The target was a MaoC-like domain-containing protein.

Target sequence: MEKISFESVKTGTQLEPVVRKVDQETFWKYAVASFDYNPVHNDPEWVKTAMPFKIPETVGHGMMTMSFMASVVTNWAVPGMLHVRKITSKFTKPVEQQWTITCTGVITEKHYIMKGKNFVVVEVKAENQNKELVGLSEVEVLFPE

Starting minibinder sequence: SSYQTLLFPQKIDGEQYIAVFVVNKDGNLKAKSVRREDTGEEVDSSDLNGRVSYTRNDDGTSTATIEFLNN

Co-folded model of the target and the binder:
């Protein structure tokens, strides 16, 4: 594990993508981990008639999509001894069964403040297999030293 | 008022973990559990603190913000 220096980071750098294929088993596993058992994510039979998003199948949790997007940043930041201090996520489309979600991140801002307070901003997009946006995040990553 | 559960990935000793946070009605969050992403194996939670806001937007989208206040 090697510390990432603030000086070494450049805007425009693309982080390693994260790809997740989801299905009903994925949604059930997320429900167990999160204790969020909302039937819109977990009960296919109820959804067939209730259709709360006008989609006849279950959809993924919004926070699951946030966790996919956050992984782009944490996969890079945590081994580099950086801290995620803030994430703002917008959920723009429900994630449907059998979708493949690709999350891509780019460092878009670099802010020199002072030792221990410098930070960068990473913009992360989550898109389905048809390149439709399902989520968008801004992530602040602090350089603690 | 209801609690909102949040999951946030963490990396511990090279392995990917997901922290489950419970959010109270004041917007404060506390880690409830930390689990391995691939197996679900629970480990000791860290002492994570922070603030969360959640807004359902008029256009049907939602926005969530998490600000971590580590001890």
């Amino acid at each position: 594990m090697e510390k990432i220096s603030f000086e070494s980071v450049k805007t425009g750098t693309q982080l390693e993508p994260v790809v997740r294929k989801v299905d009903q088993e994925t949604f059930w596993k997320y429900a167990v981990a999160s204790f969020d058992y909302n039937p819109v994510h977990n009960d296919p039979e109820w959804v067939k008639t209730a259709m709360p998003f006008k989609i006849p199948e279950t959809v993924g949790h919004g926070m699951m999509t946030m966790s996919f997007m956050a992984s782009v940043v944490t996969n890079w930041a945590v081994p580099g001894m950086l801290h995620v201090r803030k994430i703002t996520s917008k959920f723009t489309k429900p994630v449907e069964q059998q979708w493949t979600i690709t999350c891509t991140g780019v460092i878009t801002e670099k802010h020199y403040i002072m030792k221990g307070k410098n930070f960068v901003v990473v913009e992360v997009k989550a898109e389905n297999q048809n390149k439709e946006l399902v989520g968008l995040s801004e992530v602040e990553v602090l350089f603690p030293e | 008022s209801s609690y909102q559960t949040l999951l946030f990935p963490q990396k511990i000793d090279g392995e990917q973990y997901i922290a489950v946070f419970v959010v109270n009605k004041d917007g404060n969050l506390k880690a409830k559990s930390v689990r391995r992403e691939d197996t679900g194996e629970e480990v000791d939670s860290s002492d994570l603190n922070g603030r969360v806001s959640y807004t359902r937007n008029d256009d049907g989208t939602s926005t969530a913000t998490i600000e971590f206040l580590n001890n």

All structures and binding effects described here were predicted by computation rather than measured.

The first round introduced T63S, which, according to the model, likely had no effect on binding. Binder Thr63, in strand 5, only grazed target Thr88, Ser89 and Lys90, and serine was similarly peripheral beside target Ser89, Lys90 and Phe91. The threonine methyl group thus seemed dispensable, and the starting design remained the current lead.

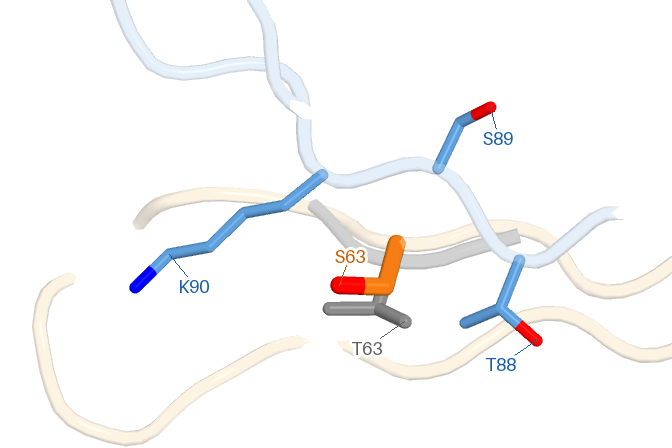
T63S is shown near target Thr88, Ser89 and Lys90, with the old side chain gray, the new one orange and target residues blue. Here and below, any dashes link polar atoms that lie close in one sampled model; the discussion ignores those that don't recur across predictions.

Upon P9A, in strand 1, the complex was predicted to form as readily as before. Binder Pro9 had rested against target Ser67, whereas alanine just reached target Thr74. A new contact between binder Val20 and target Ala33 may have offset the loss. Proline was retained.

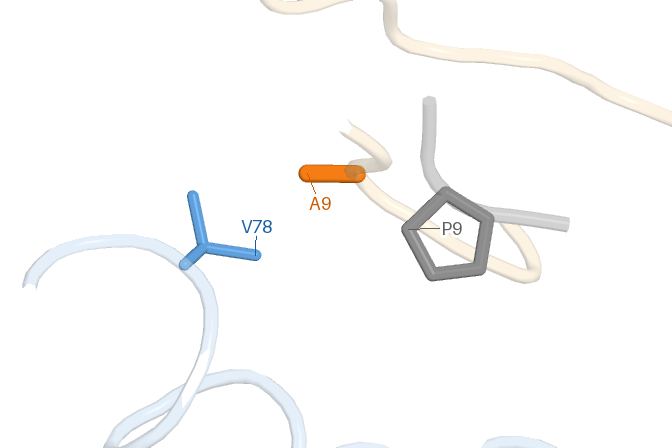
P9A is shown with target Val78, the old binder superimposed on the new pose.

When Q10M was put into the binder, predicted affinity rose. Binder Gln10, in strand 1, had no stable partner, while methionine lightly touched target Thr74 and Leu82, and binder Pro9 gained a backbone hydrogen bond to target Thr74. A flexible nonpolar side chain plausibly suited this partly hydrophobic patch better than an amide. This variant became the current lead.

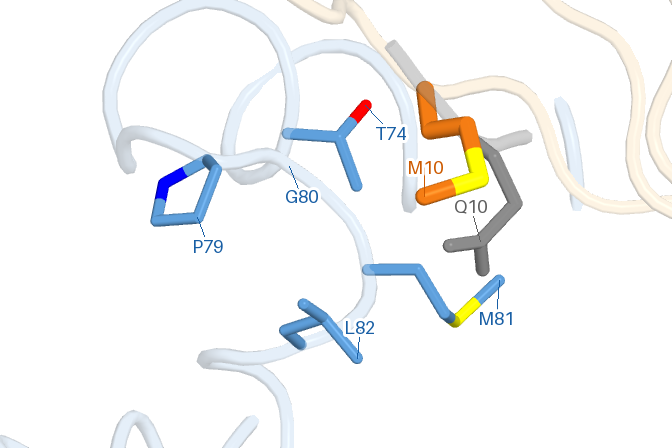
Q10M is shown with target Thr74 and Pro79 through Leu82.

Where S2D and K30V were made together, computed affinity slipped, and the binder could not be placed reliably on the target. Neither binder Ser2, in a loop, nor Lys30, in strand 3, had held a steady target contact, so the contacts did not explain the result. Both mutations were dropped.

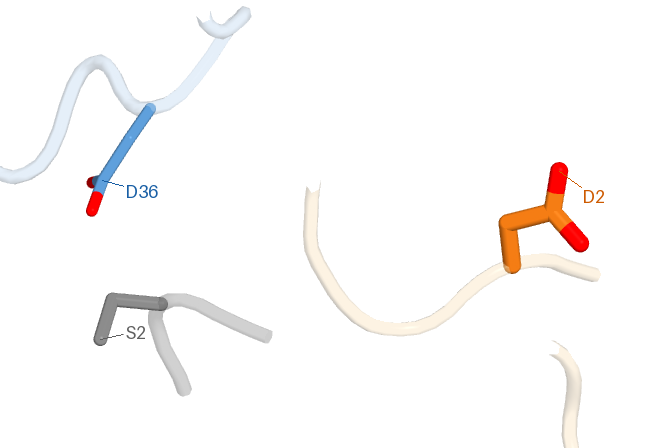
S2D is shown with target Asp36, the variant superimposed on the earlier pose.

In the variant carrying M10Q and K32E, the modelled interaction was weakened. The restored glutamine brushed target Val78 instead of Thr74 and Leu82, and glutamate in strand 3 lost the faint contact of binder Lys32 with target Phe35. This agreed with the earlier benefit of methionine, although K32E could also have contributed. Neither was kept.

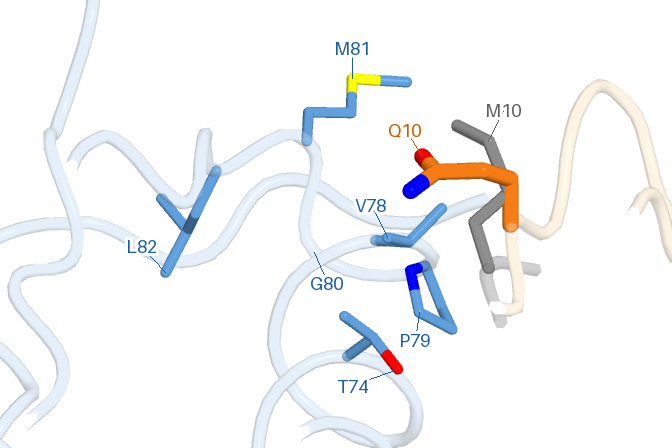
M10Q is shown with target Thr74 and Val78 through Leu82.

The model indicated that A19L with I66N likely diminished binding, and it gave no dependable bound arrangement. Binder Ile66, in strand 5, had packed against target Met66 and Ile87 and paired with the latter's backbone, while binder Ala19, in strand 2, had no steady contact. An amide on that hydrophobic surface was a plausible cause, but this rejected pair could not establish it.

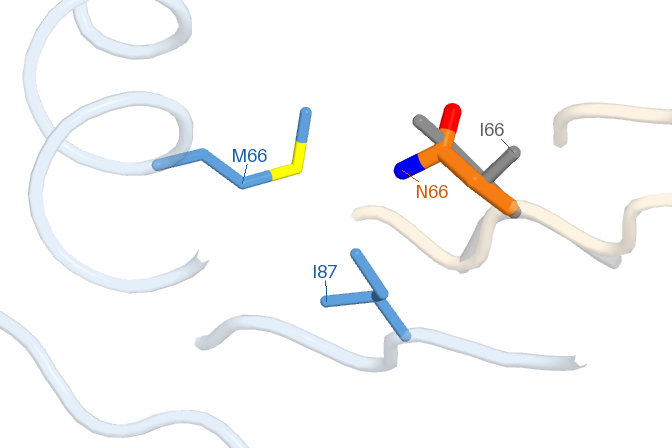
I66N is shown with target Met66 and Ile87.

Upon P9E and T65H, the complex was expected to form less readily. Binder Glu9 traded proline's packing against target Ser67 and Ser71 for a salt bridge to target Arg20 and an added backbone hydrogen bond to Ser71. Binder His65 lay against target Thr88, losing threonine's hydrogen bond to that residue and its contact with target Lys86. The new polar contacts apparently did not repay the losses, and the pair was discarded.

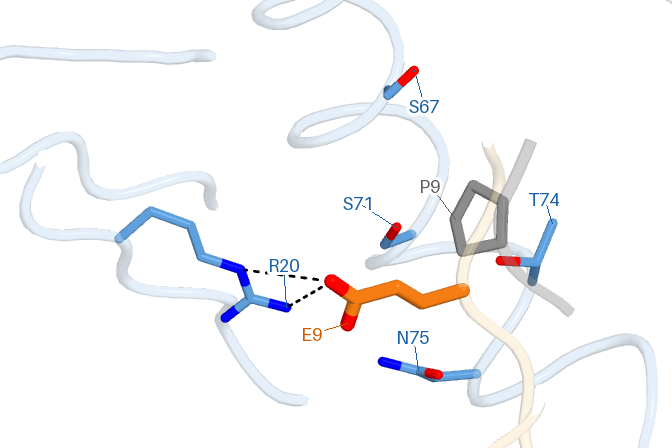
P9E is shown with target Arg20, Ser67, Ser71, Thr74 and Asn75.

When T61L and N70M were introduced, predicted affinity fell and the binder's placement became uncertain. Binder Thr61, in strand 5, had sat against target Lys90 and Thr92, whereas binder Asn70, in a loop, had no regular partner. Leucine may have fitted that polar site poorly, though the mutations were not separated. The current lead stood.

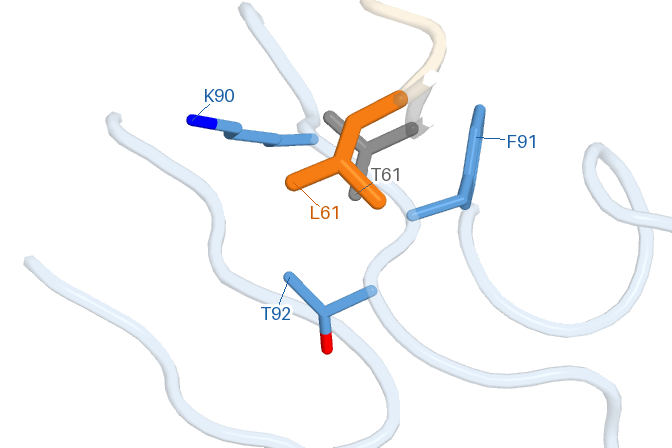
T61L is shown with target Lys90, Phe91 and Thr92.

Where Q4R and D44L were made, modelled affinity climbed. Binder Gln4, in strand 1, had made no lasting contact, but the longer, positively charged arginine lay against target Asp36 and formed a salt bridge with it. Binder Lys11 also gained a backbone hydrogen bond to target Asn75, while binder loop position 44 stayed out of contact. The salt bridge offered the most direct explanation, although it was not isolated. Both mutations joined Q10M in the current lead.

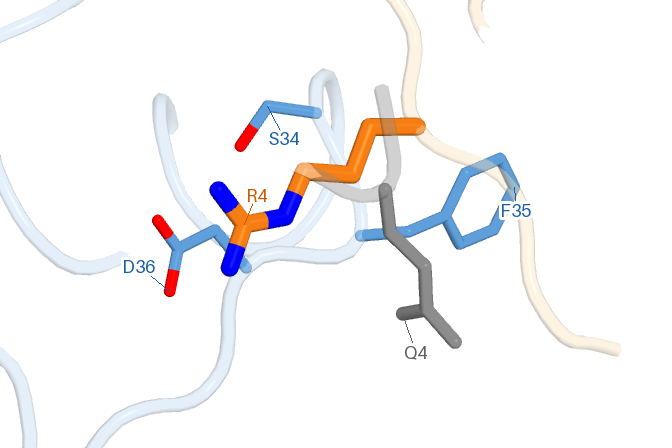
Q4R is shown with target Ser34, Phe35 and Asp36.

In the L6V and P9N variant, the predicted interaction was weakened. Binder Val6 still met target Met63, while binder Asn9 exchanged packing against target Ser67 for a backbone hydrogen bond to Ser71. The salt bridge from binder Arg4 disappeared, as did the backbone pairing of binder Thr5 with target Ser34, suggesting that strand 1 had shifted. Neither mutation was adopted.

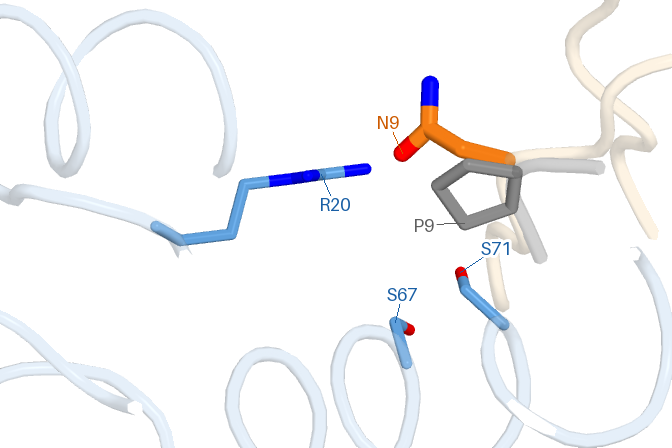
P9N is shown with target Arg20, Ser67 and Ser71.

The next round tested I66N alone, and by the model's account it likely diminished binding greatly. Binder Asn66 kept the backbone hydrogen bond with target Ile87 but lost isoleucine's packing against target Met66. Backbone pairing therefore appeared insufficient without a nonpolar side chain, perhaps because a buried amide gives up water without finding new partners. Isoleucine stayed.

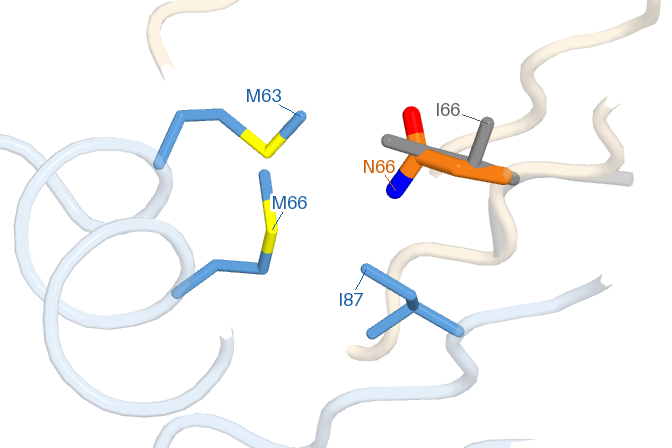
I66N is shown with target Met63, Met66 and Ile87.

Upon L6K and I12K, the complex was predicted to form far less readily, and no trustworthy binding mode emerged. Binder Leu6 and Ile12 had covered target Met63 and Val78, respectively. Placing charges against these hydrophobic residues was probably costly, though each mutation's share was unknown. Both were rejected.

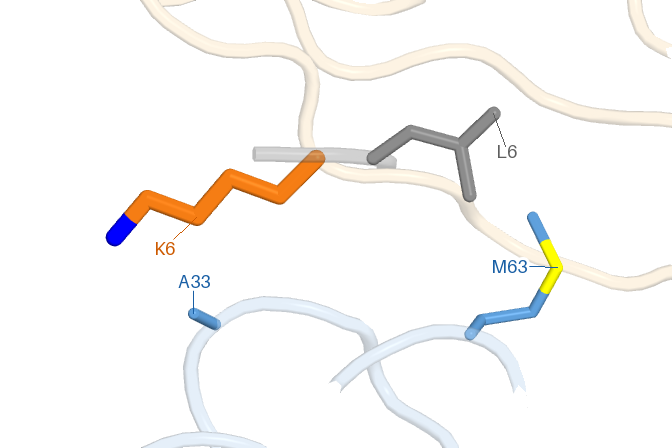
L6K is shown with target Ala33 and Met63.

When L7T and K32Y were put into the binder, computed affinity fell. Binder Leu7 had spanned target Tyr30 and Ala33, but the shorter threonine reached only Ala33. Binder position 32 had no stable contact before or after, making the lost packing against the target's aromatic ring the likelier cause. The current lead was unchanged.

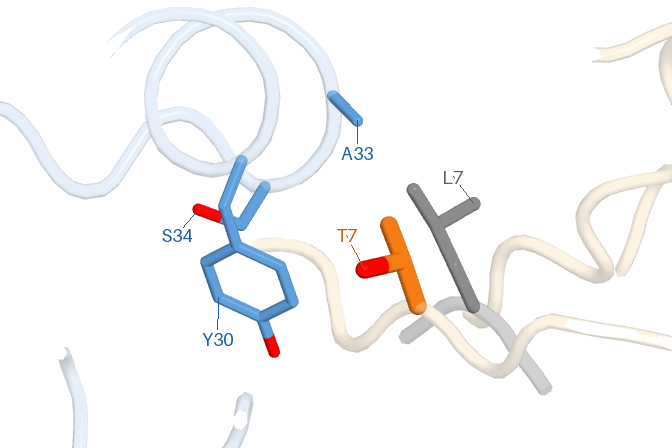
L7T is shown with target Tyr30, Ala33 and Ser34.

Where M10N and I12F were made, predicted affinity dropped sharply. In the current lead, binder Met10 packed against target Thr74 and Val78, and binder Ile12 also met Val78. Neither replacement held a contact, and binder Arg4 lost its salt bridge. Asparagine may have been too short and polar, or phenylalanine ill-shaped despite its hydrophobicity. The pair was set aside.

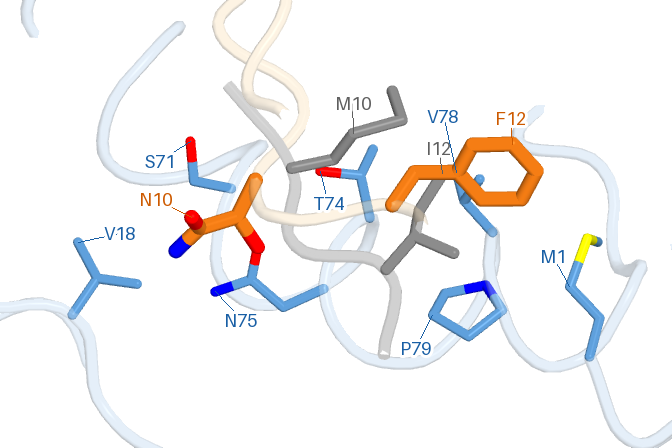
M10N and I12F are shown with target residues including Met1, Thr74 and Val78.

In the variant combining Y3D and R4T, the modelled interaction was weakened. Binder Tyr3 had leaned on target Phe35, which aspartate only skimmed, and binder Thr4 lost arginine's packing and salt bridge with target Asp36. Removing a positive charge and adding a negative one near this acidic residue was plausibly unfavorable. Neither mutation was carried forward.

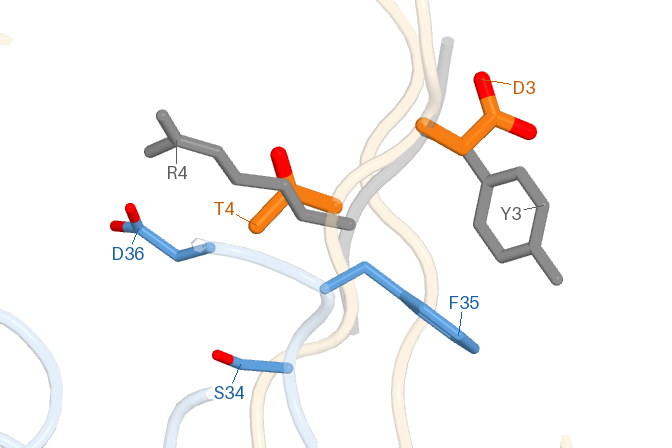
Y3D and R4T are shown with target Ser34, Phe35 and Asp36.

Judging from the model, T5Q with V34I likely enhanced binding. Binder Gln5 preserved threonine's hydrogen bond to the backbone of target Ala33, its backbone pairing with target Ser34 and its contact with target Phe35, and added packing against Ser34. Binder position 34, in strand 3, remained out of contact. The longer glutamine may have fitted more closely, though isoleucine could have helped through the fold. Both entered the current lead.

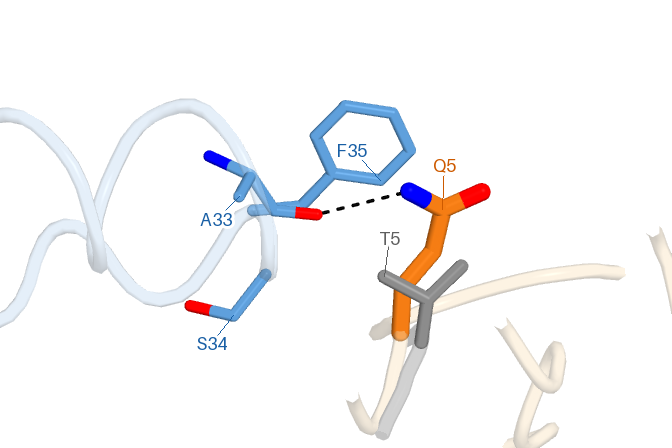
T5Q is shown with target Ala33, Ser34 and Phe35.

Upon I12R and S62A, the complex was computed to form less readily. Binder Ile12 had nestled against target Met1 and Val78, whereas arginine merely brushed target Pro79 and Leu82, and neighboring binder Met10 and Lys11 lost contacts with target Thr74 and Asn75. Binder Ala62 kept serine's backbone pairing with target Phe91, pointing to arginine as the likelier cause. Neither was retained.

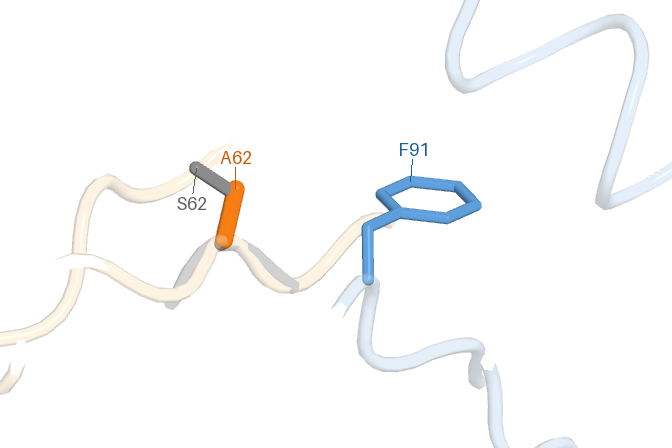
S62A is shown with target Phe91.

When K32M and S62A were introduced together, predicted affinity held. Binder Met32 gained packing against target Leu82, but binder Pro9 lost its packing and Gln5 a hydrogen bond, possibly cancelling the gain. Binder Ala62 again paired with target Phe91 through the backbone, supporting the inference that I12R had driven the preceding loss. The current lead was kept.

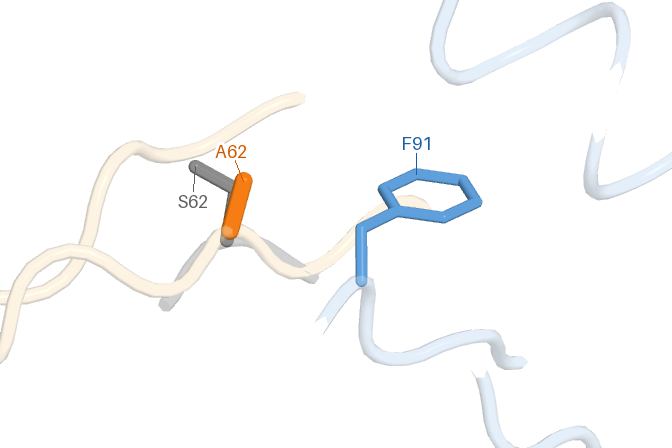
S62A is shown beside target Phe91.

Where S46K and R56E were made, modelled affinity slipped. Neither binder position 46, in a loop, nor 56, in strand 4, had a lasting target contact before or after. Elsewhere, binder Ile12 lost its packing against target Met1 and Val78, and binder Pro9 its contact with target Ser71, while binder Phe8 gained one with target Ser67. Those losses may have mattered, but the contacts did not explain how the mutations brought them about. Neither mutation was adopted.

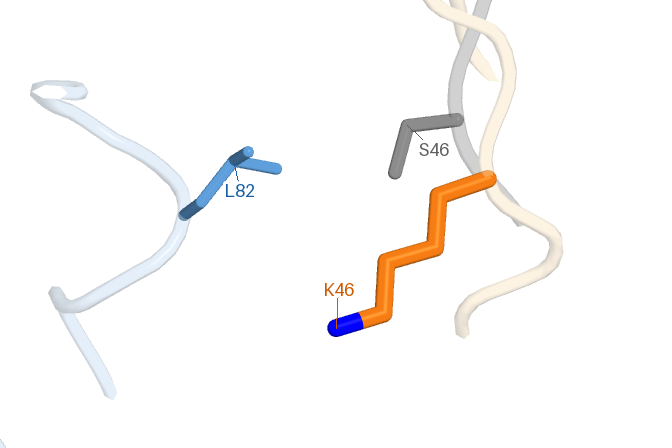
S46K is shown with target Leu82.

The best design overall carried Q4R, T5Q, Q10M, V34I and D44L. It was predicted to bind far better than the starting design, with a confidently modelled interface.

Final sequence: SSYRQLLFPMKIDGEQYIAVFVVNKDGNLKAKSIRREDTGEEVLSSDLNGRVSYTRNDDGTSTATIEFLNN

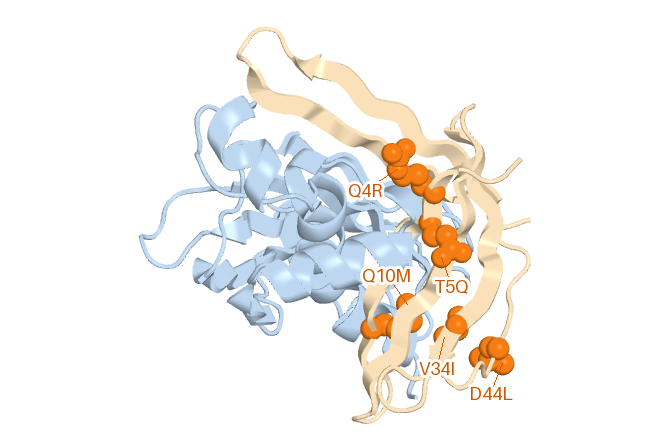
The final complex is shown with the target pale blue, the binder pale orange and side chains that differ from the start as orange spheres.

The predictions favored a binder that engaged this target through two strands. In strand 1, they favored arginine at position 4 opposite target Asp36 and glutamine at position 5 along target Ala33 to Phe35, although each arrived with a second mutation. Nonpolar side chains carried much of the rest: binder Leu6 on target Met63, Leu7 on target Tyr30, Phe8 on target Ala70 and Ile87, and Met10 and Ile12 around target Val78. Binder position 9 accepted proline or alanine, while polar replacements, tested only in pairs, fared worse.

In strand 5, the predictions favored backbone pairing of binder positions 62, 64, 66 and 68 with target Phe91, Ser89, Ile87 and Arg85, respectively, reinforced by hydrophobic binder Ile66 against target Met66. Small substitutions appeared tolerable at binder positions 62 and 63. The clearest change to avoid was a polar amide at binder position 66. Paired mutations further argued against positive charges at binder positions 6 and 12, an aromatic ring at 12, shorter polar residues at 7 and 10, aspartate at 3, leucine at 61 and histidine at 65.